# Fitting a helical minibinder to neurturin

This site on neurturin, from Clupeocephala, posed a problem of mixed chemistry. A binder had to cover a helix bearing leucines, alanines and a tyrosine, reach strands where arginines lay among less polar side chains, and supply partners for exposed backbone groups. The starting design was a 63-residue minibinder that met the site with two helices and adjoining loops.

Target sequence: MRYMREKAKWRRSPDVSHSSRTSRRNRQKTKSRDCHLEKKELRVRDLDLGYDSDEIVLSKYCIGTCHSFYKNYDLALKALMDKGSISTKNVSSFPCCRPTRYETMSFMDAQNIWQTIKWLSAANCSCIS

Starting binder: NSSPFKGMSRKLRQQLMDGLRMEMSDLREAIRDMKESGAPKAEIREVENSYRMHRRILRALQQ

Modelled complex:
């Protein structure tokens, strides 16, 4: 019984954290298909973390494609691979939409104990190769 | 003669190097943010691996 496949749906979204270097560039102009932060209201029980609570939490996760954000790395890597100058073993050739910052999620469990999870809700998304 | 980037224009080579430097700076910031916000260690390691590969490619472009 593994929830790792379903955890891919829990990719996190940008946090409202105050550690951002410049708030003026924090706003991303994201088309619906491009890598971006998505929000979803879920019951705690639906997180598959073993908590049986009806509390609604706002889960944030990263979703979207990165093909529109081919970067200089991807171009240079392709050139190296085309010439056979670099092994393709252990090399990711595709940018992936990933959380680059997480935010704390807290909720009340069924025993009225506050639970805090640092790694579940995303606060920022980026295309990472 | 055996450079992996032989035949690449000087202008394109320089543009790639400049872009890689900026992309590496972004990756360092992402790694810092992930560590500060409590990201899983395995996810941090993947971004660190990406940073190292960027650095490797930059070094190859510099030759």
């Amino acid at each position: 019984m593994r929830y790792m496949r379903e955890k891919a749906k829990w990719r996190r979204s940008p946090d409202v954290s105050h550690s951002s270097r410049t708030s003026r560039r924090n706003r991303q102009k994201t088309k619906s298909r491009d890598c971006h932060l998505e929000k979803k209201e879920l019951r705690v029980r639906d997180l598959d973390l073993g908590y049986d609570s009806d509390e609604i939490v706002l889960s944030k996760y990263c979703i979207g494609t990165c093909h529109s954000f081919y970067k200089n790395y991807d171009l240079a890597l392709k050139a190296l691979m085309d010439k056979g100058s670099i092994s393709t073993k252990n090399v990711s050739s595709f940018p992936c939409c990933r959380p680059t910052r997480y935010e704390t999620m807290s909720f009340m469990d069924a025993q009225n104990i506050w639970q805090t999870i640092k790694w579940l809700s995303a606060a920022n998304c980026s295309c990472i190769s | 003669n055996s450079s992996p980037f032989k035949g690449m224009s000087r202008k394109l080579r320089q543009q790639l190097m400049d872009g890689l430097r900026m992309e590496m700076s972004d990756l360092r910031e992402a790694i810092r943010d992930m560590k500060e916000s409590g990201a899983p260690k395995a996810e941090i390691r993947e971004v660190e691996n990406s940073y190292r590969m960027h650095r490797r490619i930059l070094r190859a472009l510099q030759q």

Every structure and every gain, loss or tie below was computed rather than measured. Each mutant was made from, and compared with, the incumbent, meaning the best design up to that point.

## 1. Met53 to Leu and His54 to Glu

Taken together, Met53 to Leu and His54 to Glu were predicted to make binding far weaker than in the starting design. Both helix 2 residues had rested on target Tyr73, with the methionine also reaching target Val91. The mutant could not be placed reliably. A negative charge against the aromatic ring may have been costly, but neither swap was tested separately.

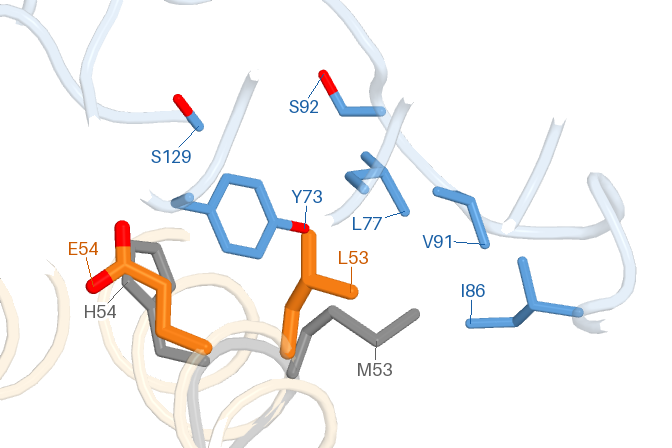
Met53 to Leu and His54 to Glu on the earlier pose near target Tyr73 and Val91, with old side chains gray, new ones orange and target residues blue. Here and below, any dashes link polar atoms that lie close in one sampled model; the text counts only contacts that most of the models share.

## 2. Gln15 to Glu and Glu23 to Leu

Gln15 to Glu and Glu23 to Leu on the binder sent predicted binding far below the incumbent's. In helix 1, Gln15 had only grazed target Asn72, whereas Glu23 had hydrogen-bonded to that side chain and to the backbone of target Asn72 and Tyr73. A leucine side chain cannot make such bonds, which may explain why no dependable pose emerged.

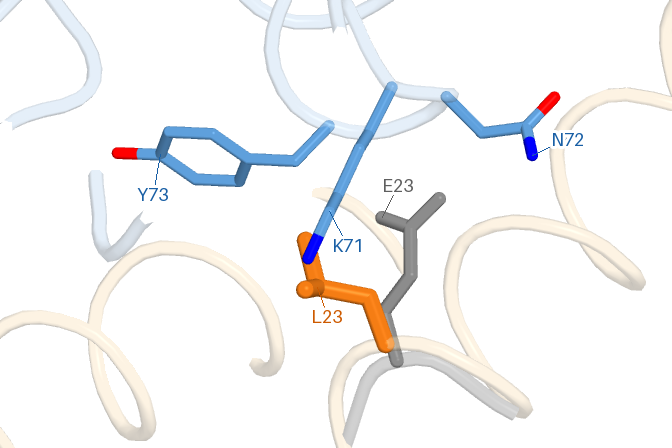
Glu23 to Leu on the earlier pose, beside target Lys71, Asn72 and Tyr73.

## 3. Pro4 to Asp and His54 to Ile

Here Pro4 to Asp and His54 to Ile sharply lowered modelled binding. The binder's loop residue Pro4 had lain against target Leu80, and His54 against target Tyr73. The mutant's position was uncertain, so a charge near leucine and the loss of the histidine ring both remained possible causes.

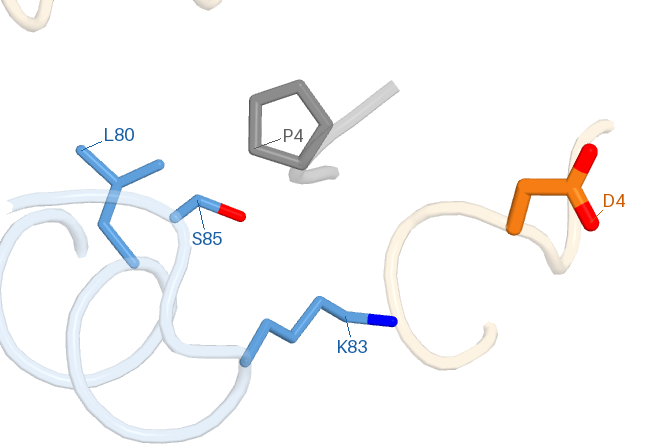
Pro4 to Asp on the earlier pose, near target Leu80, Lys83 and Ser85.

## 4. Glu23 to Lys and Glu36 to Tyr

When the binder took on Glu23 to Lys and Glu36 to Tyr, its expected engagement was severely impaired. Glu36, in helix 1, had had no steady partner, so suspicion fell on position 23, where a positive donor replaced a hydrogen-bond acceptor beside target Lys71. No reliable pose was available to check this.

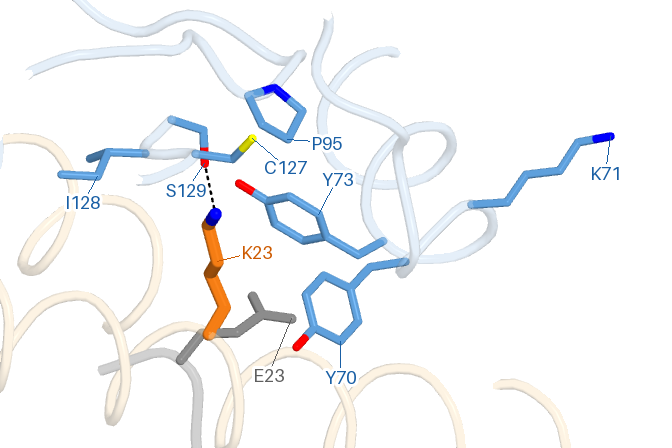
Glu23 to Lys, with target Tyr70, Lys71 and Tyr73.

## 5. Leu20 to Val and Ser37 to Phe

Leu20 to Val with Ser37 to Phe was a large loss for predicted binding. Along helix 1, Leu20 had touched target Tyr73 and Ser37 had hydrogen-bonded to the backbone of target Tyr102. Valine's shorter reach or phenylalanine's bulk and lack of a hydroxyl could each have left the complex as poorly defined as it was.

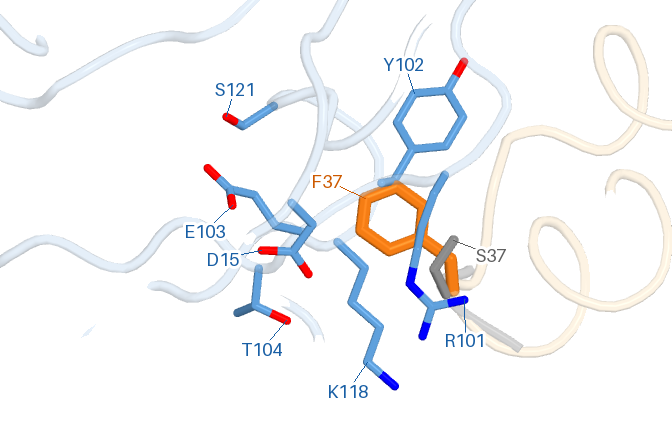
Ser37 to Phe on the earlier pose, near target Arg101, Tyr102 and Glu103.

## 6. Glu36 to Val and Ala39 to Gln

As a pair, Glu36 to Val and Ala39 to Gln gave a mutant expected to bind far less tightly than the incumbent. Only Ala39, in the loop between the binder's helices, had made steady contact, against target Tyr102. Glutamine may have been too large there, although no trustworthy pose showed it.

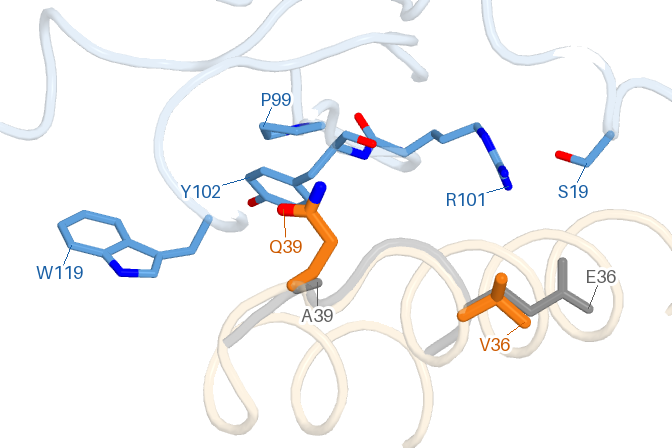
Ala39 to Gln and Glu36 to Val on the earlier pose, near target Arg101, Tyr102 and Trp119.

## 7. Met34 to Leu

Met34 to Leu on the binder moved computed binding up. In helix 1, methionine had leaned on target Thr100; leucine kept that contact and added target Tyr102. Its branched, less flexible side chain probably fitted this strand surface better. The mutant became the incumbent.

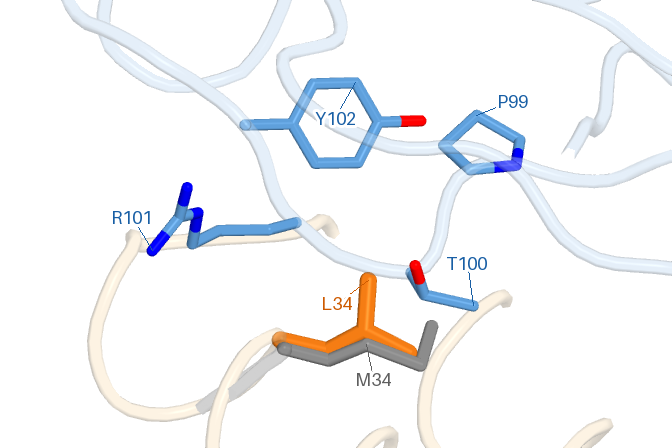
Met34 to Leu, with target Thr100 and Tyr102.

## 8. Ser37 to Gln

Here Ser37 to Gln greatly lowered predicted binding. Like serine, glutamine touched target Tyr102 and hydrogen-bonded to its backbone, while binder Met53 regained contact with target Val91. The contacts did not explain the drop.

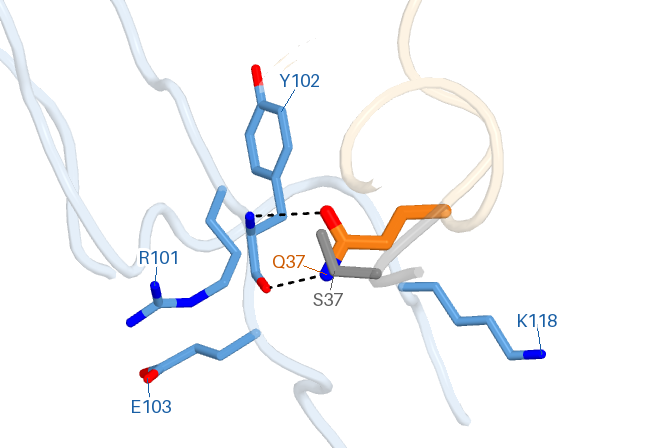
Ser37 to Gln, with target Arg101, Tyr102 and Lys118.

## 9. Ala39 to Trp and His54 to Phe

Once the binder carried Ala39 to Trp and His54 to Phe, its modelled engagement was badly impaired. The original residues had met target Tyr102 and Tyr73, respectively, and the mutant found no convincing placement. Tryptophan may have crowded the binder's loop, while phenylalanine kept a ring but lacked histidine's polar nitrogens.

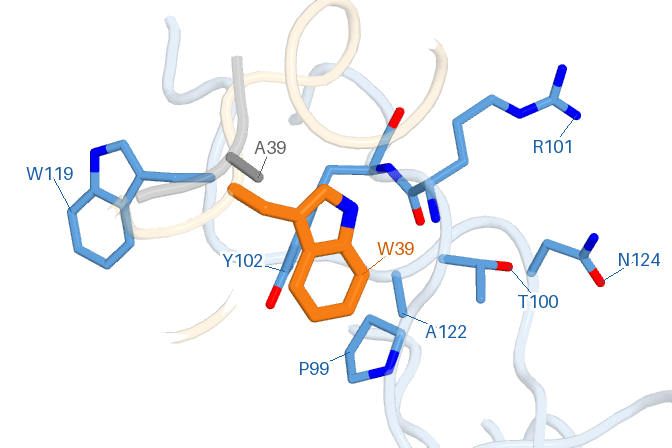
Ala39 to Trp on the earlier pose, near target Tyr102 and Trp119.

## 10. Leu34 to Gln and His54 to Val

Leu34 to Gln with His54 to Val was a heavy loss for computed binding. A polar amide replaced the leucine against target Thr100 and Tyr102, and a small branched group replaced the ring against target Tyr73. Either could have spoiled the packing, but the new contacts could not be established.

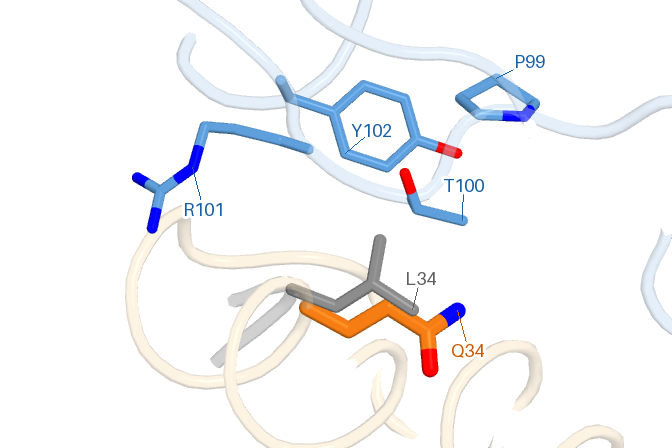
Leu34 to Gln, with target Thr100 and Tyr102.

## 11. Glu43 to Asp and Ile57 to Val

Taken together, Glu43 to Asp and Ile57 to Val were predicted to give tighter binding than the incumbent's. Both shortened helix 2 side chains. Asp43 preserved a hydrogen bond to target Tyr102, and Val57 kept target Tyr73, Leu77 and Leu80 while adding Ala76. Binder Leu61 also reached that alanine, although binder Glu46 stopped packing against target Arg98. Smaller residues may have let the helix settle closer. Both swaps were carried forward, their shares of the gain unknown.

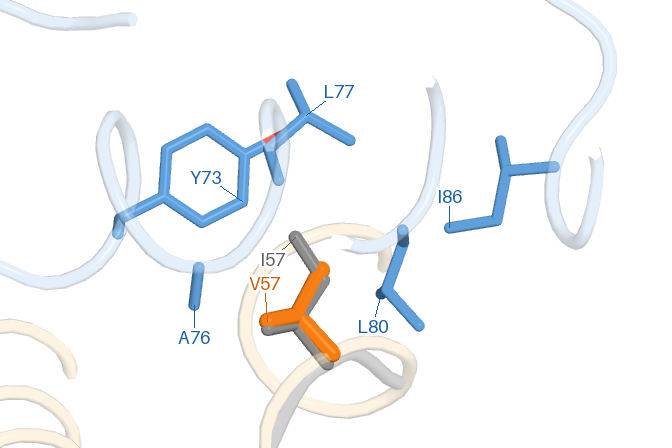
Ile57 to Val, with target Tyr73, Ala76, Leu77 and Leu80.

## 12. Leu34 to Phe

Leu34 to Phe on the binder brought expected binding steeply down. The ring retained target Thr100 and Tyr102 and added Pro99, but binder Ser37 and Pro40 both lost their hold on Tyr102, including the serine's hydrogen bond. The extra bulk seemed to gain local contact at the expense of its neighbours.

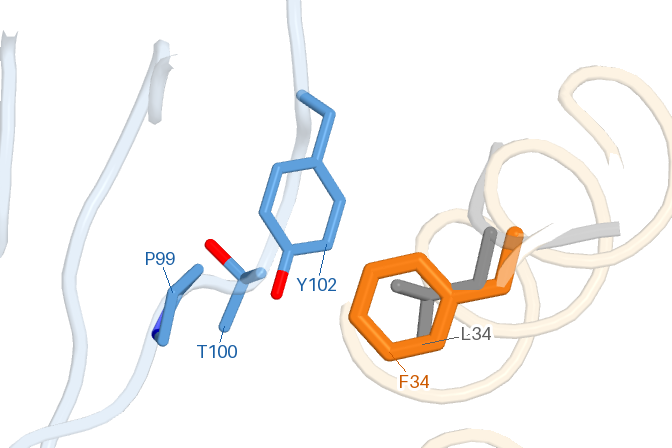
Leu34 to Phe near target Pro99, Thr100 and Tyr102, with the old binder laid onto the new pose.

## 13. Lys6 to Arg and Glu23 to Asp

Here Lys6 to Arg and Glu23 to Asp lowered predicted binding. The binder's loop position 6 went from no steady contact to brushing target Lys83. Asp23 only skimmed target Lys71 and Tyr73, without glutamate's hydrogen bonds, suggesting that charge could not substitute for reach. Binder Leu16, Arg56 and Leu61 also lost target Leu75, Ile86 and Ala76, respectively.

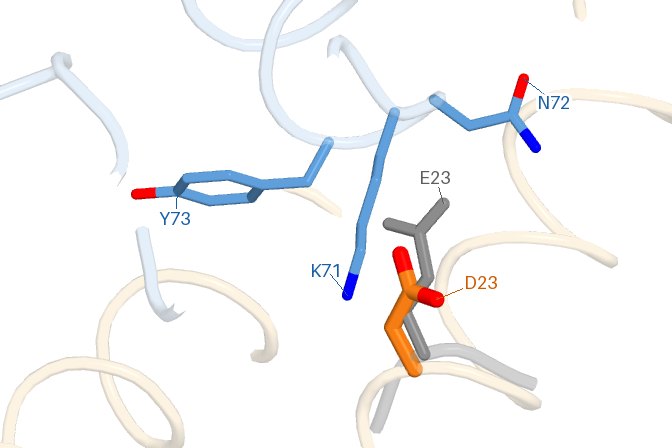
Glu23 to Asp, with target Lys71, Asn72 and Tyr73.

## 14. Pro4 to Ala and Glu46 to Ala

When the binder took on Pro4 to Ala and Glu46 to Ala, its predicted engagement was enhanced. Ala4 kept the backbone hydrogen bond to target Lys83 but shed proline's packing against target Leu80, Lys83 and Ser85. In helix 2, Ala46 rested against target Arg98, replacing a salt bridge. Binder Arg56 gained a hydrogen bond to the backbone of target Ser87, while binder Leu16 lost target Leu75.

Exposed salt bridges often contribute little, and alanine favors helices, which may have helped, though the contacts gave no clear explanation. Both swaps entered the incumbent.

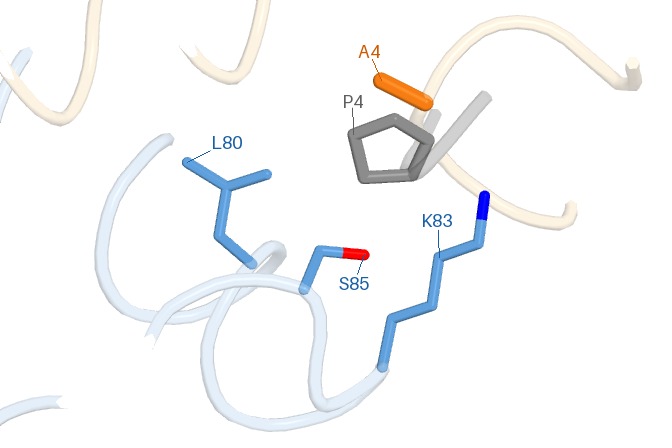
Pro4 to Ala, with target Leu80, Lys83 and Ser85.

## 15. Ser2 to Asn

Ser2 to Asn was roughly neutral for modelled binding. Neither residue at this loop position held steady contact with the target, though binder Phe5 lost touch with target Leu80. The swap was not kept.

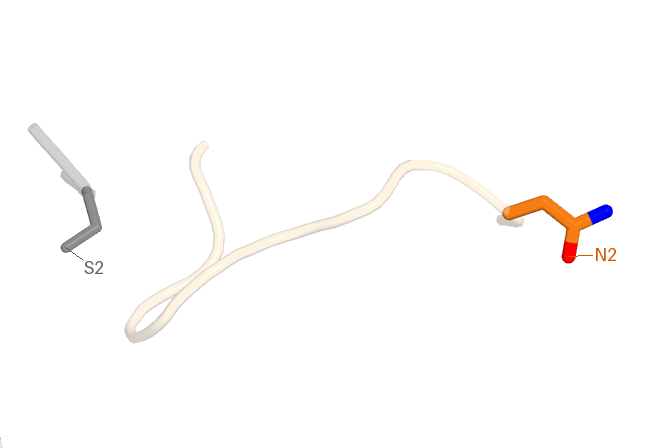
Ser2 to Asn, with the old binder laid onto the new pose and no target residue near enough to draw.

## 16. Ser50 to Gln and His54 to Leu

In combination, Ser50 to Gln and His54 to Leu were expected to leave binding far weaker than the incumbent's. In helix 2, Gln50 kept the bond to the backbone of target Ser129, added another to that residue and touched target Tyr70. Leu54 still met target Tyr73. Elsewhere, binder Leu16 regained target Leu75 and binder Glu23 rearranged its contacts, but binder Leu27 left target Ile128 and binder Ser37 lost its bond to target Tyr102. The local gains may have come with a poorer overall seating.

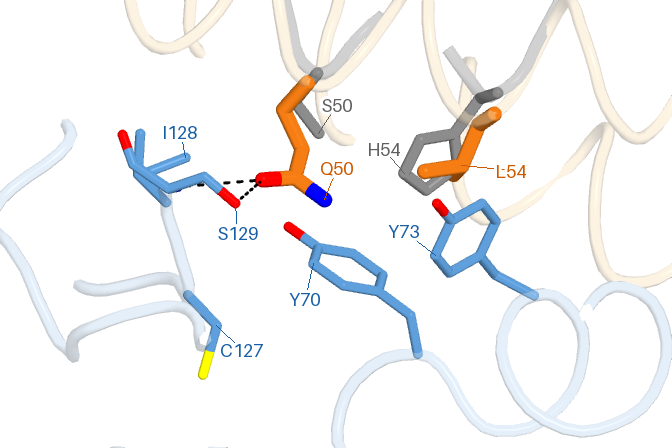
Ser50 to Gln and His54 to Leu near target Tyr70, Tyr73 and Ser129, with the old binder laid onto the new pose.

## What the predictions favored

Mutant 14 was the best overall, with far better predicted binding than the start and a confidently modelled interface. It carried Pro4 to Ala, Met34 to Leu, Glu43 to Asp, Glu46 to Ala and Ile57 to Val.

Final binder: NSSAFKGMSRKLRQQLMDGLRMEMSDLREAIRDLKESGAPKADIRAVENSYRMHRRVLRALQQ

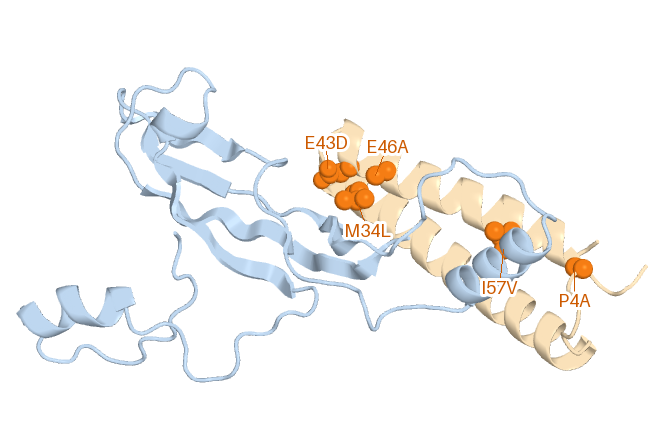
The final complex, with the target pale blue, the binder pale orange and side chains that differ from the start as orange spheres.

Against the target's helix, the predictions favored aliphatic residues at binder positions 16, 20 and 57, with a glutamate at 23 long enough to reach the backbone of target Asn72 and Tyr73. Binder His54 stayed against target Tyr73. Every mutant replacing binder Glu23 or His54 fared worse, although each also carried a second swap.

Around target Thr100 and Tyr102, the preferred binder had leucine at 34, rather than methionine or phenylalanine, and a small serine at 37. It also had compact residues at 39 and 46, a hydrogen-bonding aspartate at 43, Leu27 on target Ile128, Asp33 paired with target Arg101, and Ser50 bonded to the target's backbone. The predictions argued against adding bulk at binder positions 34 and 37, probably also at 39, and against winning new contacts at the cost of existing hydrogen bonds to the target's backbone.